A nanobody against the ribonuclease P protein of Parvularcula

The surface covered by the starting nanobody centered on a helix and its following loop in the ribonuclease P protein component from Parvularcula. It extended to a neighboring strand and the chain's C-terminal region, offering a mix of nonpolar side chains, backbone groups and charges.

Target sequence: MALARLRRRSDFLALRHGKRASRRAFLLQALPNGTDEVRIGFTVTKKLGNAVMRNRIKRRLRAAAAAVFPEHAAPGHDYNLLARPHAATLSFPALLDDLRSALVEAGGSIPPR

Starting nanobody: QVQLQESGGGLVQAGGSLRLSCAASERTSSIVAIGWFRQAPGREREFLAQIGWKSGRTYYAESVKDRTTISRDNAKNTVYLEMNNLNADDTGIYFCAARVRSSDGFTIRFAYWGQGTQVTVSS

Predicted starting complex, target first:
């Protein structure tokens, strides 16, 4: 599987202590995980809507992640996308742009030094 | 299939520097990122640095970020790794690897690897 998933509650809780970048459609959380792998979690709470709406939001965030993370994700990091209400309605190009910029904001160090 | 070839390895004095090249050929339009790794005998492979193929965005392992630079020359389809202030712990085989765009968009691990180039640091 190209996108390894976070599944354990302890992994999600650890991300609270990592770097964060907030956008209209999501909060991106990022934390080094001590491996070579990238793992990606999606959190869509019940207050965002019914099951149909939550499934739509999750599909959109997964599609955005598949389009952006391969080039922009740092290896050895856990990421979580905590959905916000705009996740259902923001245009897909804007969602992609927001995710790219969020990864820059929450990403690792960028030379020069 | 993406083909990667490392060069620039060899014997280096402690305190010295290395500059490695990773030349990519074959289906280079599918590459999304290049990474450098190393492996000492009896140890697990260690990530060093990566660079986005089109974006140029870099990321470094904390253990080496203060003395390591990854860069690219897209005209030559080549990525470089420079590392300064070498010591004996830097001895090992250095590999470059590529992430490629997949048809399902979900491959984010390094799928293609060079054969590696040996770097030996002498005191």
């Amino acid at each position: 599987m190209a996108l390894a998933r976070l599944r354990r509650r302890s992994d999600f809780l650890a991300l609270r202590h990592g770097k964060r970048a907030s956008r209209r459609a999501f909060l991106l959380q990022a934390l080094p995980n001590g491996t070579d792998e990238v793992r990606i979690g999606f959190t869509v709470t019940k207050k965002l809507g019914n099951a149909v709406m939550r499934n739509r939001i999750k599909r959109r965030l997964r599609a955005a992640a598949a389009a952006v993370f391969p080039e922009h994700a740092a290896p050895g990091h856990d990421y979580n996308l905590l959905a916000r209400p705009h996740a259902a309605t923001l245009s897909f190009p804007a969602l992609l742009d927001d995710l790219r910029s969020a990864l820059v904001e929450a990403g690792g160090s960028i030379p020069p030094r | 299939q993406v083909q990667l070839q490392e060069s620039g390895g060899g014997l280096v004095q402690a305190g010295g520097s290395l500059r490695l090249s990773c030349a990519a050929s074959e289906r280079t339009s599918s590459i999304v990122a290049i990474g450098w790794f190393r492996q000492a005998p009896g140890r697990e492979r260690e990530f060093l640095a990566q660079i986005g193929w089109k974006s140029g965005r870099t990321y470094y392992a904390e253990s080496v970020k203060d003395r390591t630079t990854i860069s690219r020359d897209n005209a030559k389809n080549t990525v470089y790794l420079e590392m300064n202030n070498l010591n004996a712990d830097d001895t090992g085989i250095y590999f470059c690897a590529a992430r490629v765009r997949s048809s399902d968009g979900f491959t984010i691990r390094f799928a293609y690897w060079g054969q590696g180039t040996q770097v030996t640091v002498s005191s």

Residues were numbered sequentially along each chain, without an antibody numbering scheme. Nothing was measured in the lab: all structures and effects on binding were computed. Each design was built from, and compared with, the best so far, called the reference.

Carrying p.Trp53Asn and p.Arg99Tyr, the binder was predicted to bind less well than the starting reference. Its Trp53, in CDR2, had only grazed target Glu71, whereas Arg99, in CDR3, had hydrogen-bonded to the target backbone at Pro70 and Ala73. Tyrosine lacks arginine's charged, multi-donor tip, a plausible cost, but the variant could not be placed reliably and the two effects were inseparable.

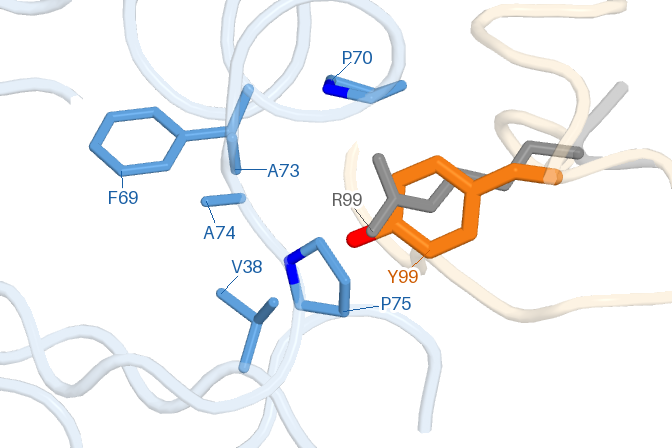
The p.Arg99Tyr variant is laid onto the earlier pose near target Pro70 and Ala73, with the old side chain gray, the new one orange and target residues blue. Only one of the repeated predictions is pictured each time, with dashes for its possible hydrogen bonds; the text follows the consensus of the predictions, so the two can differ.

Introduced into the binder, p.Val32Leu gave a lower predicted affinity. Val32, in CDR1, had rested against target Pro70 and Glu71. Leucine is longer and branches farther out, so it may have fitted awkwardly, though no trustworthy complex emerged to confirm this.

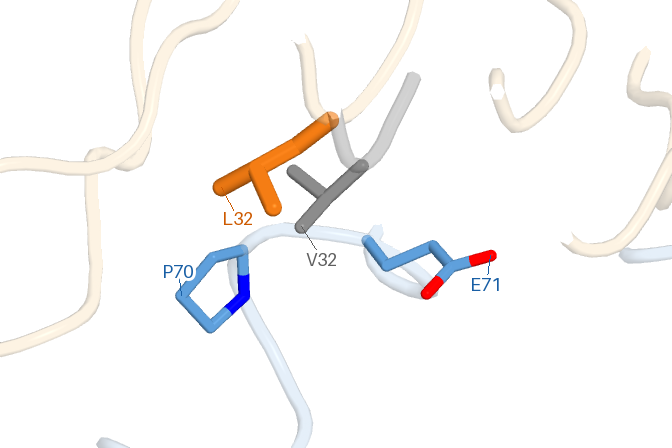
Replacement p.Val32Leu is shown beside target Pro70 and Glu71.

Modeled alone, p.Arg99Phe appeared to impair binding. The binding arrangement became uncertain, but a phenyl ring cannot donate the hydrogen bonds that arginine had made to target Pro70 and Ala73. This suggested that backbone carbonyls there needed a polar partner.

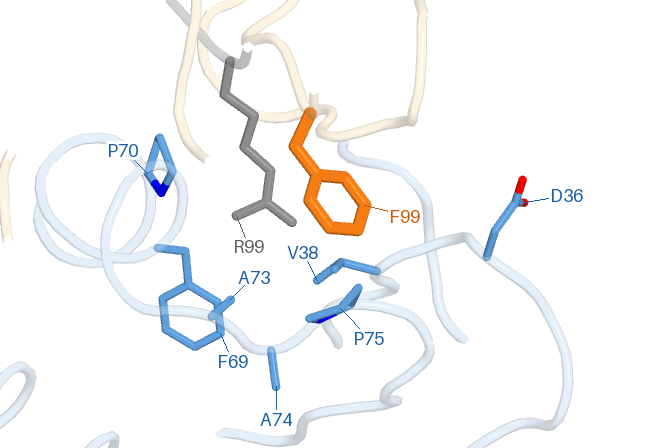
Replacement p.Arg99Phe is shown near target Phe69, Pro70 and Ala73.

With p.Gly52Asp and p.Arg99Leu, the binder was predicted to hold the target less tightly. No dependable pose resulted. Leucine again removed the donors at binder position 99, while aspartate put a negative charge in CDR2 where glycine had skimmed the acidic target Glu71. Either could have hurt.

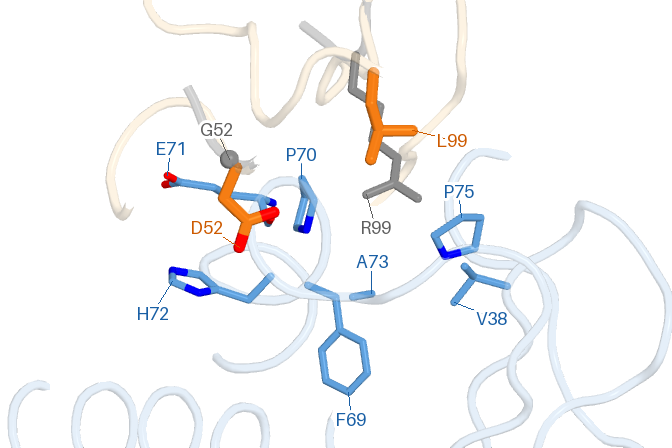
Replacements p.Gly52Asp and p.Arg99Leu are laid onto the earlier pose near target Pro70, Glu71 and Ala73.

For the p.Arg57Ser variant, binding was expected to be stronger than the reference's. In CDR2, Arg57 had hydrogen-bonded to the backbone of target His72 and Leu103 and leaned on Val104. Serine merely brushed His72 and the target's tail, but binder Thr58 gained a backbone-to-backbone hydrogen bond with target Ile110, and binder Tyr60 settled against that residue. Removing the long side chain perhaps let the tail approach, outweighing the lost contacts. This design became the reference.

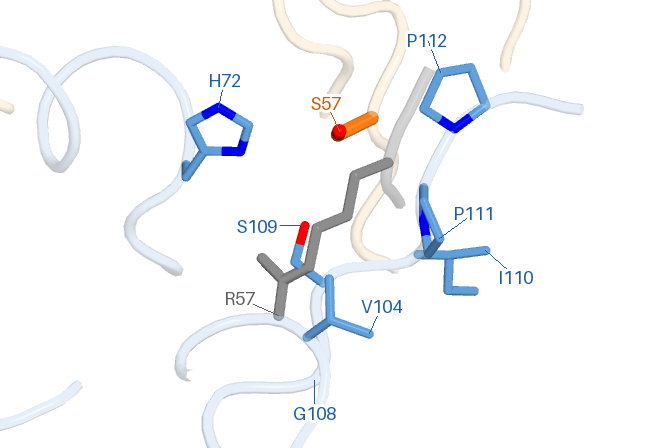
Replacement p.Arg57Ser is shown with target His72, Val104 and Ser109 to Pro112.

The variant with p.Gly52Ile and p.Gly105Phe was predicted to bind far worse. Binder Gly52 had lain close to target Glu71, and Gly105, in CDR3, close to target Ala66 and Pro70. Bulky side chains could have crowded the interface or distorted the loops, although the model offered no reliable placement to tell which.

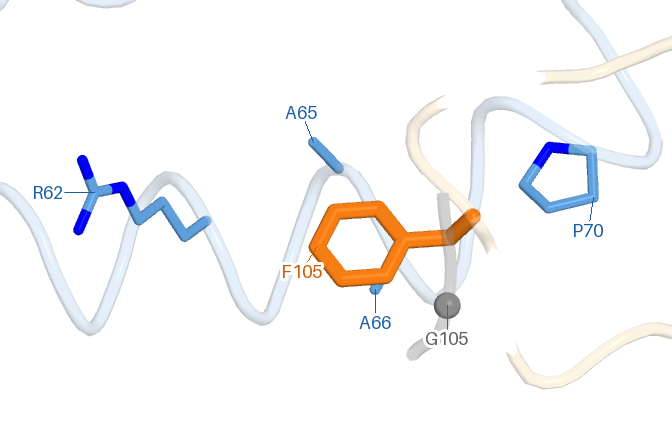
Replacement p.Gly105Phe is shown near target Arg62, Ala65, Ala66 and Pro70.

Carrying p.Val32His and p.Ile108Tyr, the binder improved on the reference in predicted binding. Histidine kept valine's contact with target Pro70. In CDR3, Ile108 had touched target Leu3, Val38 and Pro70; tyrosine exchanged Leu3 for Ile40 and formed a backbone-to-backbone hydrogen bond with Val38. Binder Phe106 made a similar bond with target Ile40, and binder Ser57 bonded to target His72. CDR3 thus seemed to pair with the target strand while laying a ring on nonpolar residues. Neither replacement was tested alone, and both were carried forward.

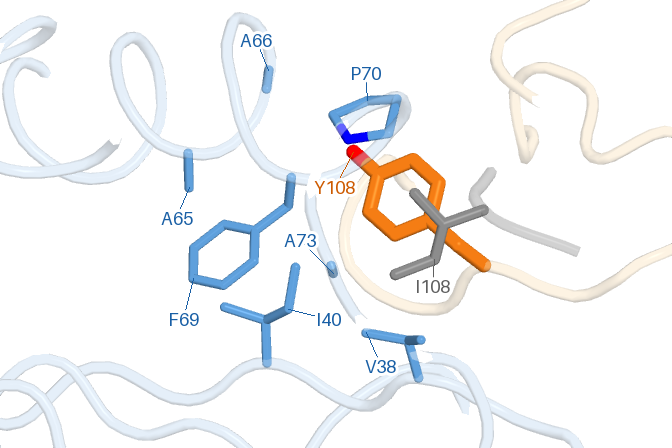
Replacement p.Ile108Tyr is shown among target Val38, Ile40, Phe69 and Pro70.

Introducing p.Phe110Ile sharply reduced the computed affinity. Binder Phe110, in CDR3, had made only glancing contact with target Pro75, and isoleucine did little more with target Asp36. However, the salt bridge between framework Arg45 and that aspartate disappeared. The ring may have supported the surrounding binder structure, a role its sparse target contacts would not reveal.

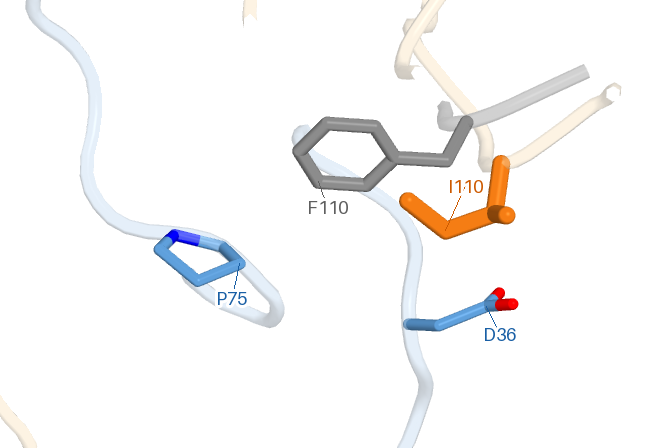
Replacement p.Phe110Ile is shown with target Asp36 and Pro75.

Modeled together, p.Gly52Ala, p.Ser57His and p.Tyr59Asp appeared to impair binding severely. In the reference CDR2, Gly52 had bordered target Glu71, Ser57 had bonded to target His72, and Tyr59 had lain against target Gly108. The design added bulk at two positions and traded a ring for a charge at the third, but without a credible pose the cause remained open.

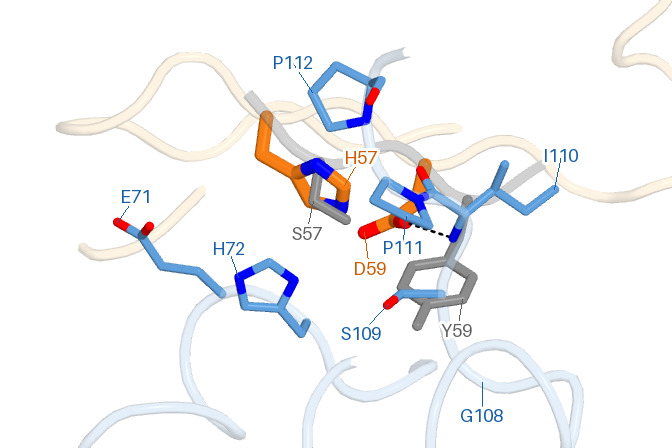
Replacements p.Ser57His and p.Tyr59Asp are shown near target Glu71, His72 and Gly108 to Pro112.

With p.Tyr59Pro and p.Phe106Tyr, the binder appeared to bind less tightly in the model. Tyr106 retained phenylalanine's backbone bond with target Ile40 and its contacts with Arg5, Phe42 and Arg62, adding a hydrogen bond to Arg62. Proline met target Ser109 in place of Gly108. Losing the ring and backbone NH at binder position 59 may have been costly; in any case, an extra hydrogen bond did not guarantee improvement.

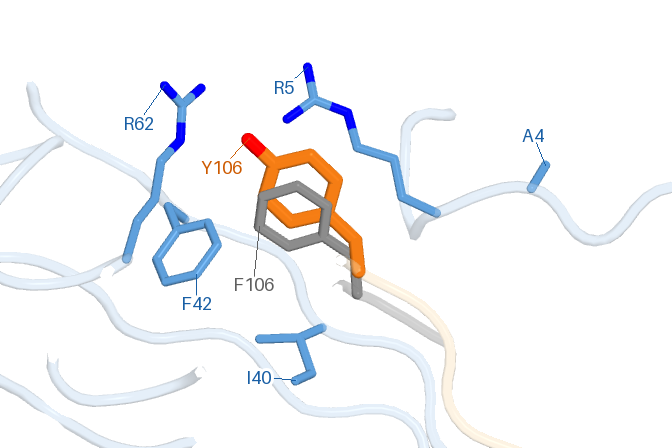
Replacement p.Phe106Tyr is shown with target Arg5, Ile40, Phe42 and Arg62.

For the variant with p.Gly52Asn and p.Lys54Tyr, expected binding was much weaker than the reference's. Binder Lys54, in CDR2, had rested on target Glu71 and hydrogen-bonded to it through its own backbone. The design removed a positive charge near that glutamate and enlarged nearby position 52. Either might have disturbed the loop's fit, and the complex was too uncertain to say.

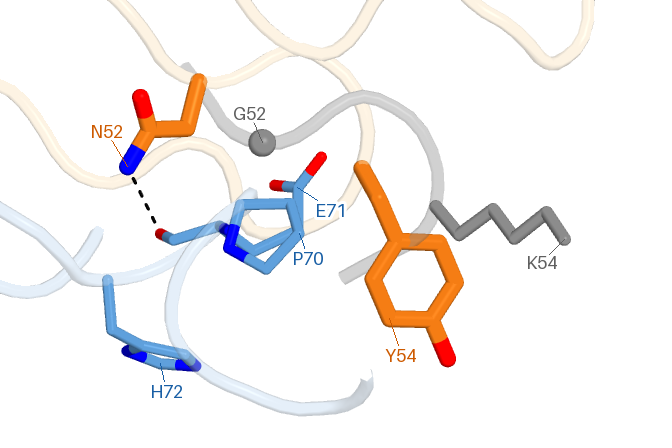
Replacements p.Gly52Asn and p.Lys54Tyr are shown near target Pro70, Glu71 and His72.

The variant with p.Ser55Ala and p.Ser57Val was predicted to bind the target better. Alanine lost serine's side-chain hydrogen bond to target Glu71 but kept the backbone one. Valine gave up the bond to target His72, instead nestling against His72 and Glu71 and bonding to the latter through its backbone. Binder Trp53 and Gly56 added backbone bonds to Glu71 as well. CDR2 seemed to cradle the glutamate with its main chain, making the hydroxyls dispensable. Both replacements entered the reference.

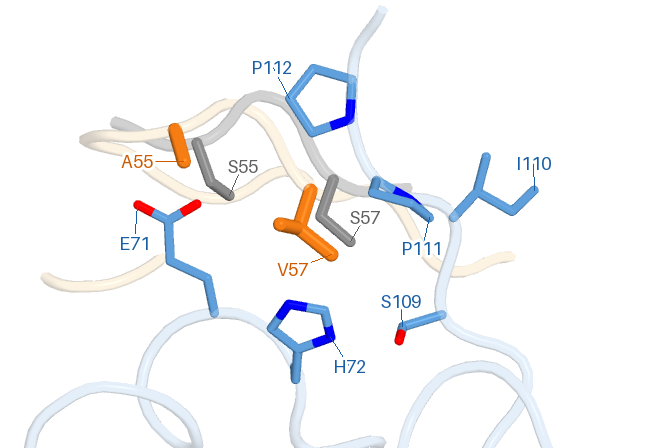
Replacements p.Ser55Ala and p.Ser57Val are shown with target Glu71, His72 and Ser109 to Pro112.

Carrying p.Tyr59Phe and p.Tyr108Ser, the binder fell far below the reference in predicted binding. Binder Tyr108 had covered target Val38, Ile40, Phe69 and Pro70; serine hardly reached Asp36 to Val38 and lost the backbone bond to Val38. The pose shifted, with binder Phe59 keeping target Ala74 and Pro75 but trading Gly108 for His72 and Ala73. Binder Gln50, Val57 and Thr58 also lost hydrogen bonds. Uncovering the nonpolar patch was a likely cause, though the missing hydroxyl at position 59 could have contributed.

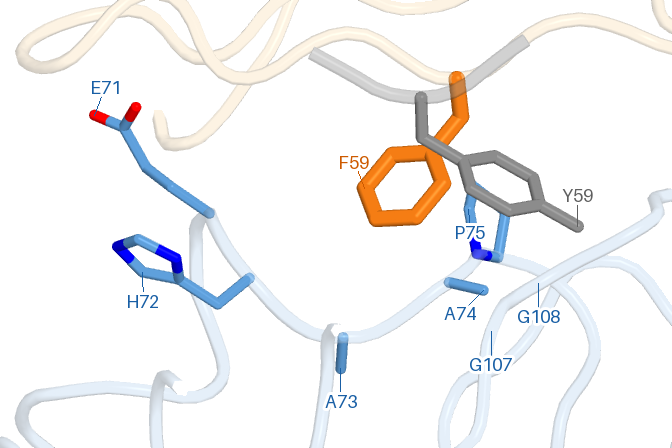
Replacement p.Tyr59Phe is shown beside target Glu71 to Pro75, Gly107 and Gly108.

Introduced together, p.Val57Ile, p.Phe106Gly and p.Tyr108Phe gave a much lower predicted affinity. No convincing complex formed. The changes at binder positions 57 and 108 were conservative, whereas glycine removed the ring that had met target Arg5, Phe42 and Arg62 and could have loosened the backbone paired with Ile40. That made it the leading suspect, without proof.

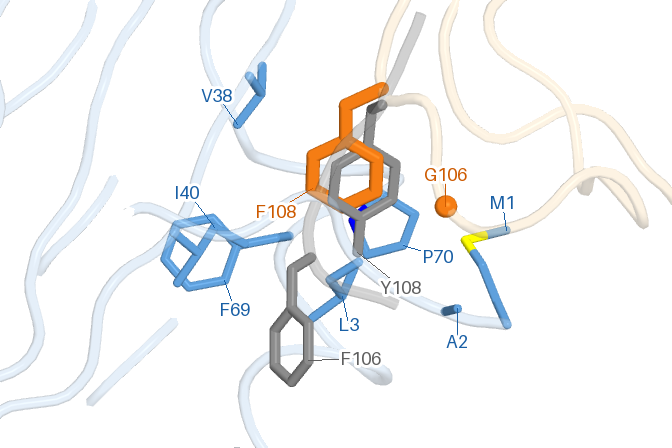
Replacements p.Phe106Gly and p.Tyr108Phe are shown near target Leu3, Val38, Ile40, Phe69 and Pro70.

The combination of p.Val57Ile and p.Thr107Tyr appeared to weaken modeled binding. Isoleucine reproduced valine's contacts with target Glu71 and His72, and the CDR3 tyrosine added target Arg5 to threonine's contact with Arg39. Yet binder Thr58 and Tyr60 lost their hold on target Ile110, and binder Gln50 lost its bond to the target's Ala73 backbone. The larger side chains may have nudged these partners apart.

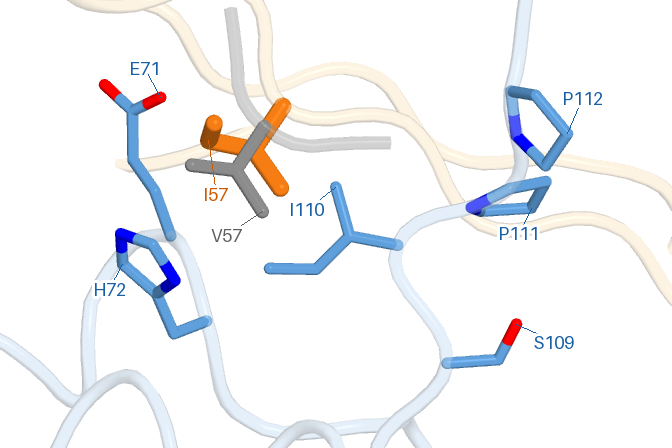
Replacement p.Val57Ile is shown with target Glu71, His72 and Ser109 to Pro112.

With p.Val57Gly and p.Thr107Asn, the binder was predicted to bind far less tightly. Glycine abandoned valine's contacts with target Glu71 and His72 and only skimmed the tail, while asparagine left target Arg39 for faint contacts with Ala2 and Glu37. Binder Arg101 also lost a bond to the target's Ala66 backbone. Both replacements removed beta-branched residues, which may have helped hold the loops in shape.

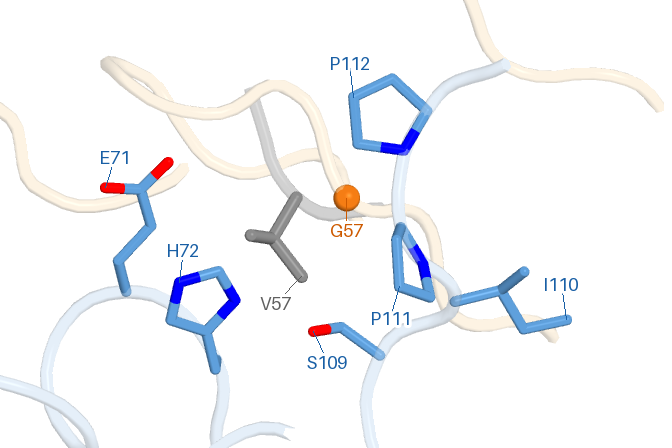
Replacement p.Val57Gly is shown near target Glu71, His72 and Ser109 to Pro112.

For the variant with p.Gly52Ser, p.Ala55Phe and p.Tyr108Phe, binding was expected to exceed the reference's. Serine hydrogen-bonded to target Glu71, which glycine had scarcely touched. Phe55 kept alanine's backbone bond and added packing against Glu71, although binder Trp53, Gly56 and Val57 lost their bonds to it. Phe108 preserved tyrosine's contacts and added target Ala73, while binder Phe106 gained packing with target Ile40 and Ala65. A small donor plausibly suited the glutamate, and a plain ring the nonpolar patch, but their contributions could not be separated. All three were kept.

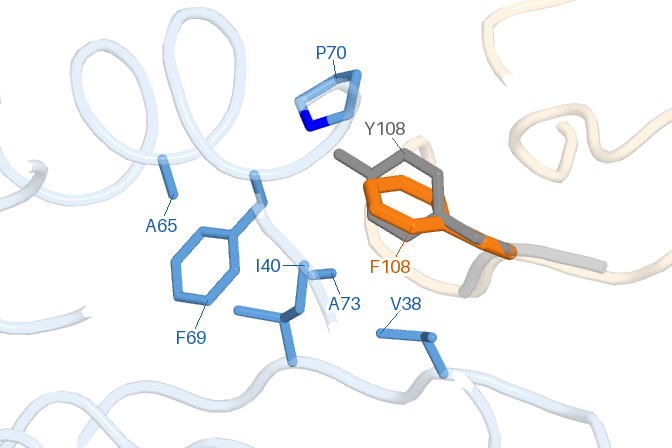
Replacement p.Tyr108Phe is shown among target Val38, Ile40, Phe69, Pro70 and Ala73.

That design was the best overall, with a confidently modeled interface and far better predicted binding than the start. Relative to the starting nanobody, it carried p.Val32His, p.Gly52Ser, p.Ser55Phe, p.Arg57Val and p.Ile108Phe.

Final nanobody: QVQLQESGGGLVQAGGSLRLSCAASERTSSIHAIGWFRQAPGREREFLAQISWKFGVTYYAESVKDRTTISRDNAKNTVYLEMNNLNADDTGIYFCAARVRSSDGFTFRFAYWGQGTQVTVSS

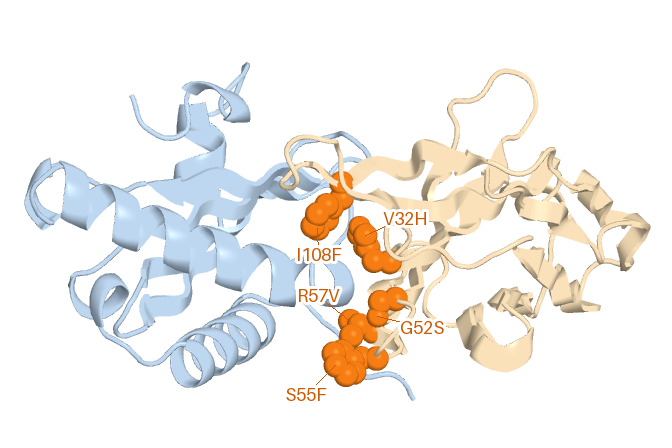
The final complex shows the target in pale blue, the binder in pale orange and side chains differing from the start as orange spheres.

The predictions favored aromatic rings at binder positions 106 and 108, covering target Val38, Ile40, Phe42 and the adjacent helix while their backbones paired with the strand. They also favored keeping binder Arg99 as a donor to the target backbone at Pro70 and Ala73, and binder Phe110, whose replacement cost the salt bridge between binder Arg45 and target Asp36. Around target Glu71, the preferred CDR2 combined a small hydroxyl at position 52, backbone bonds from Lys54 and Phe55, and a compact valine at 57. Beside these, binder Thr58 paired with target Ile110 and binder Tyr59 lay along the target's loop.

The clearest things to avoid, as predicted from single replacements, were leucine at binder position 32, arginine at 57, phenylalanine at 99 and isoleucine at 110. Less certainly, because other replacements accompanied them, the predictions argued against bulk or negative charge at 52, bulk at 105, replacing Thr107, and stripping the rings from positions 59, 106 or 108.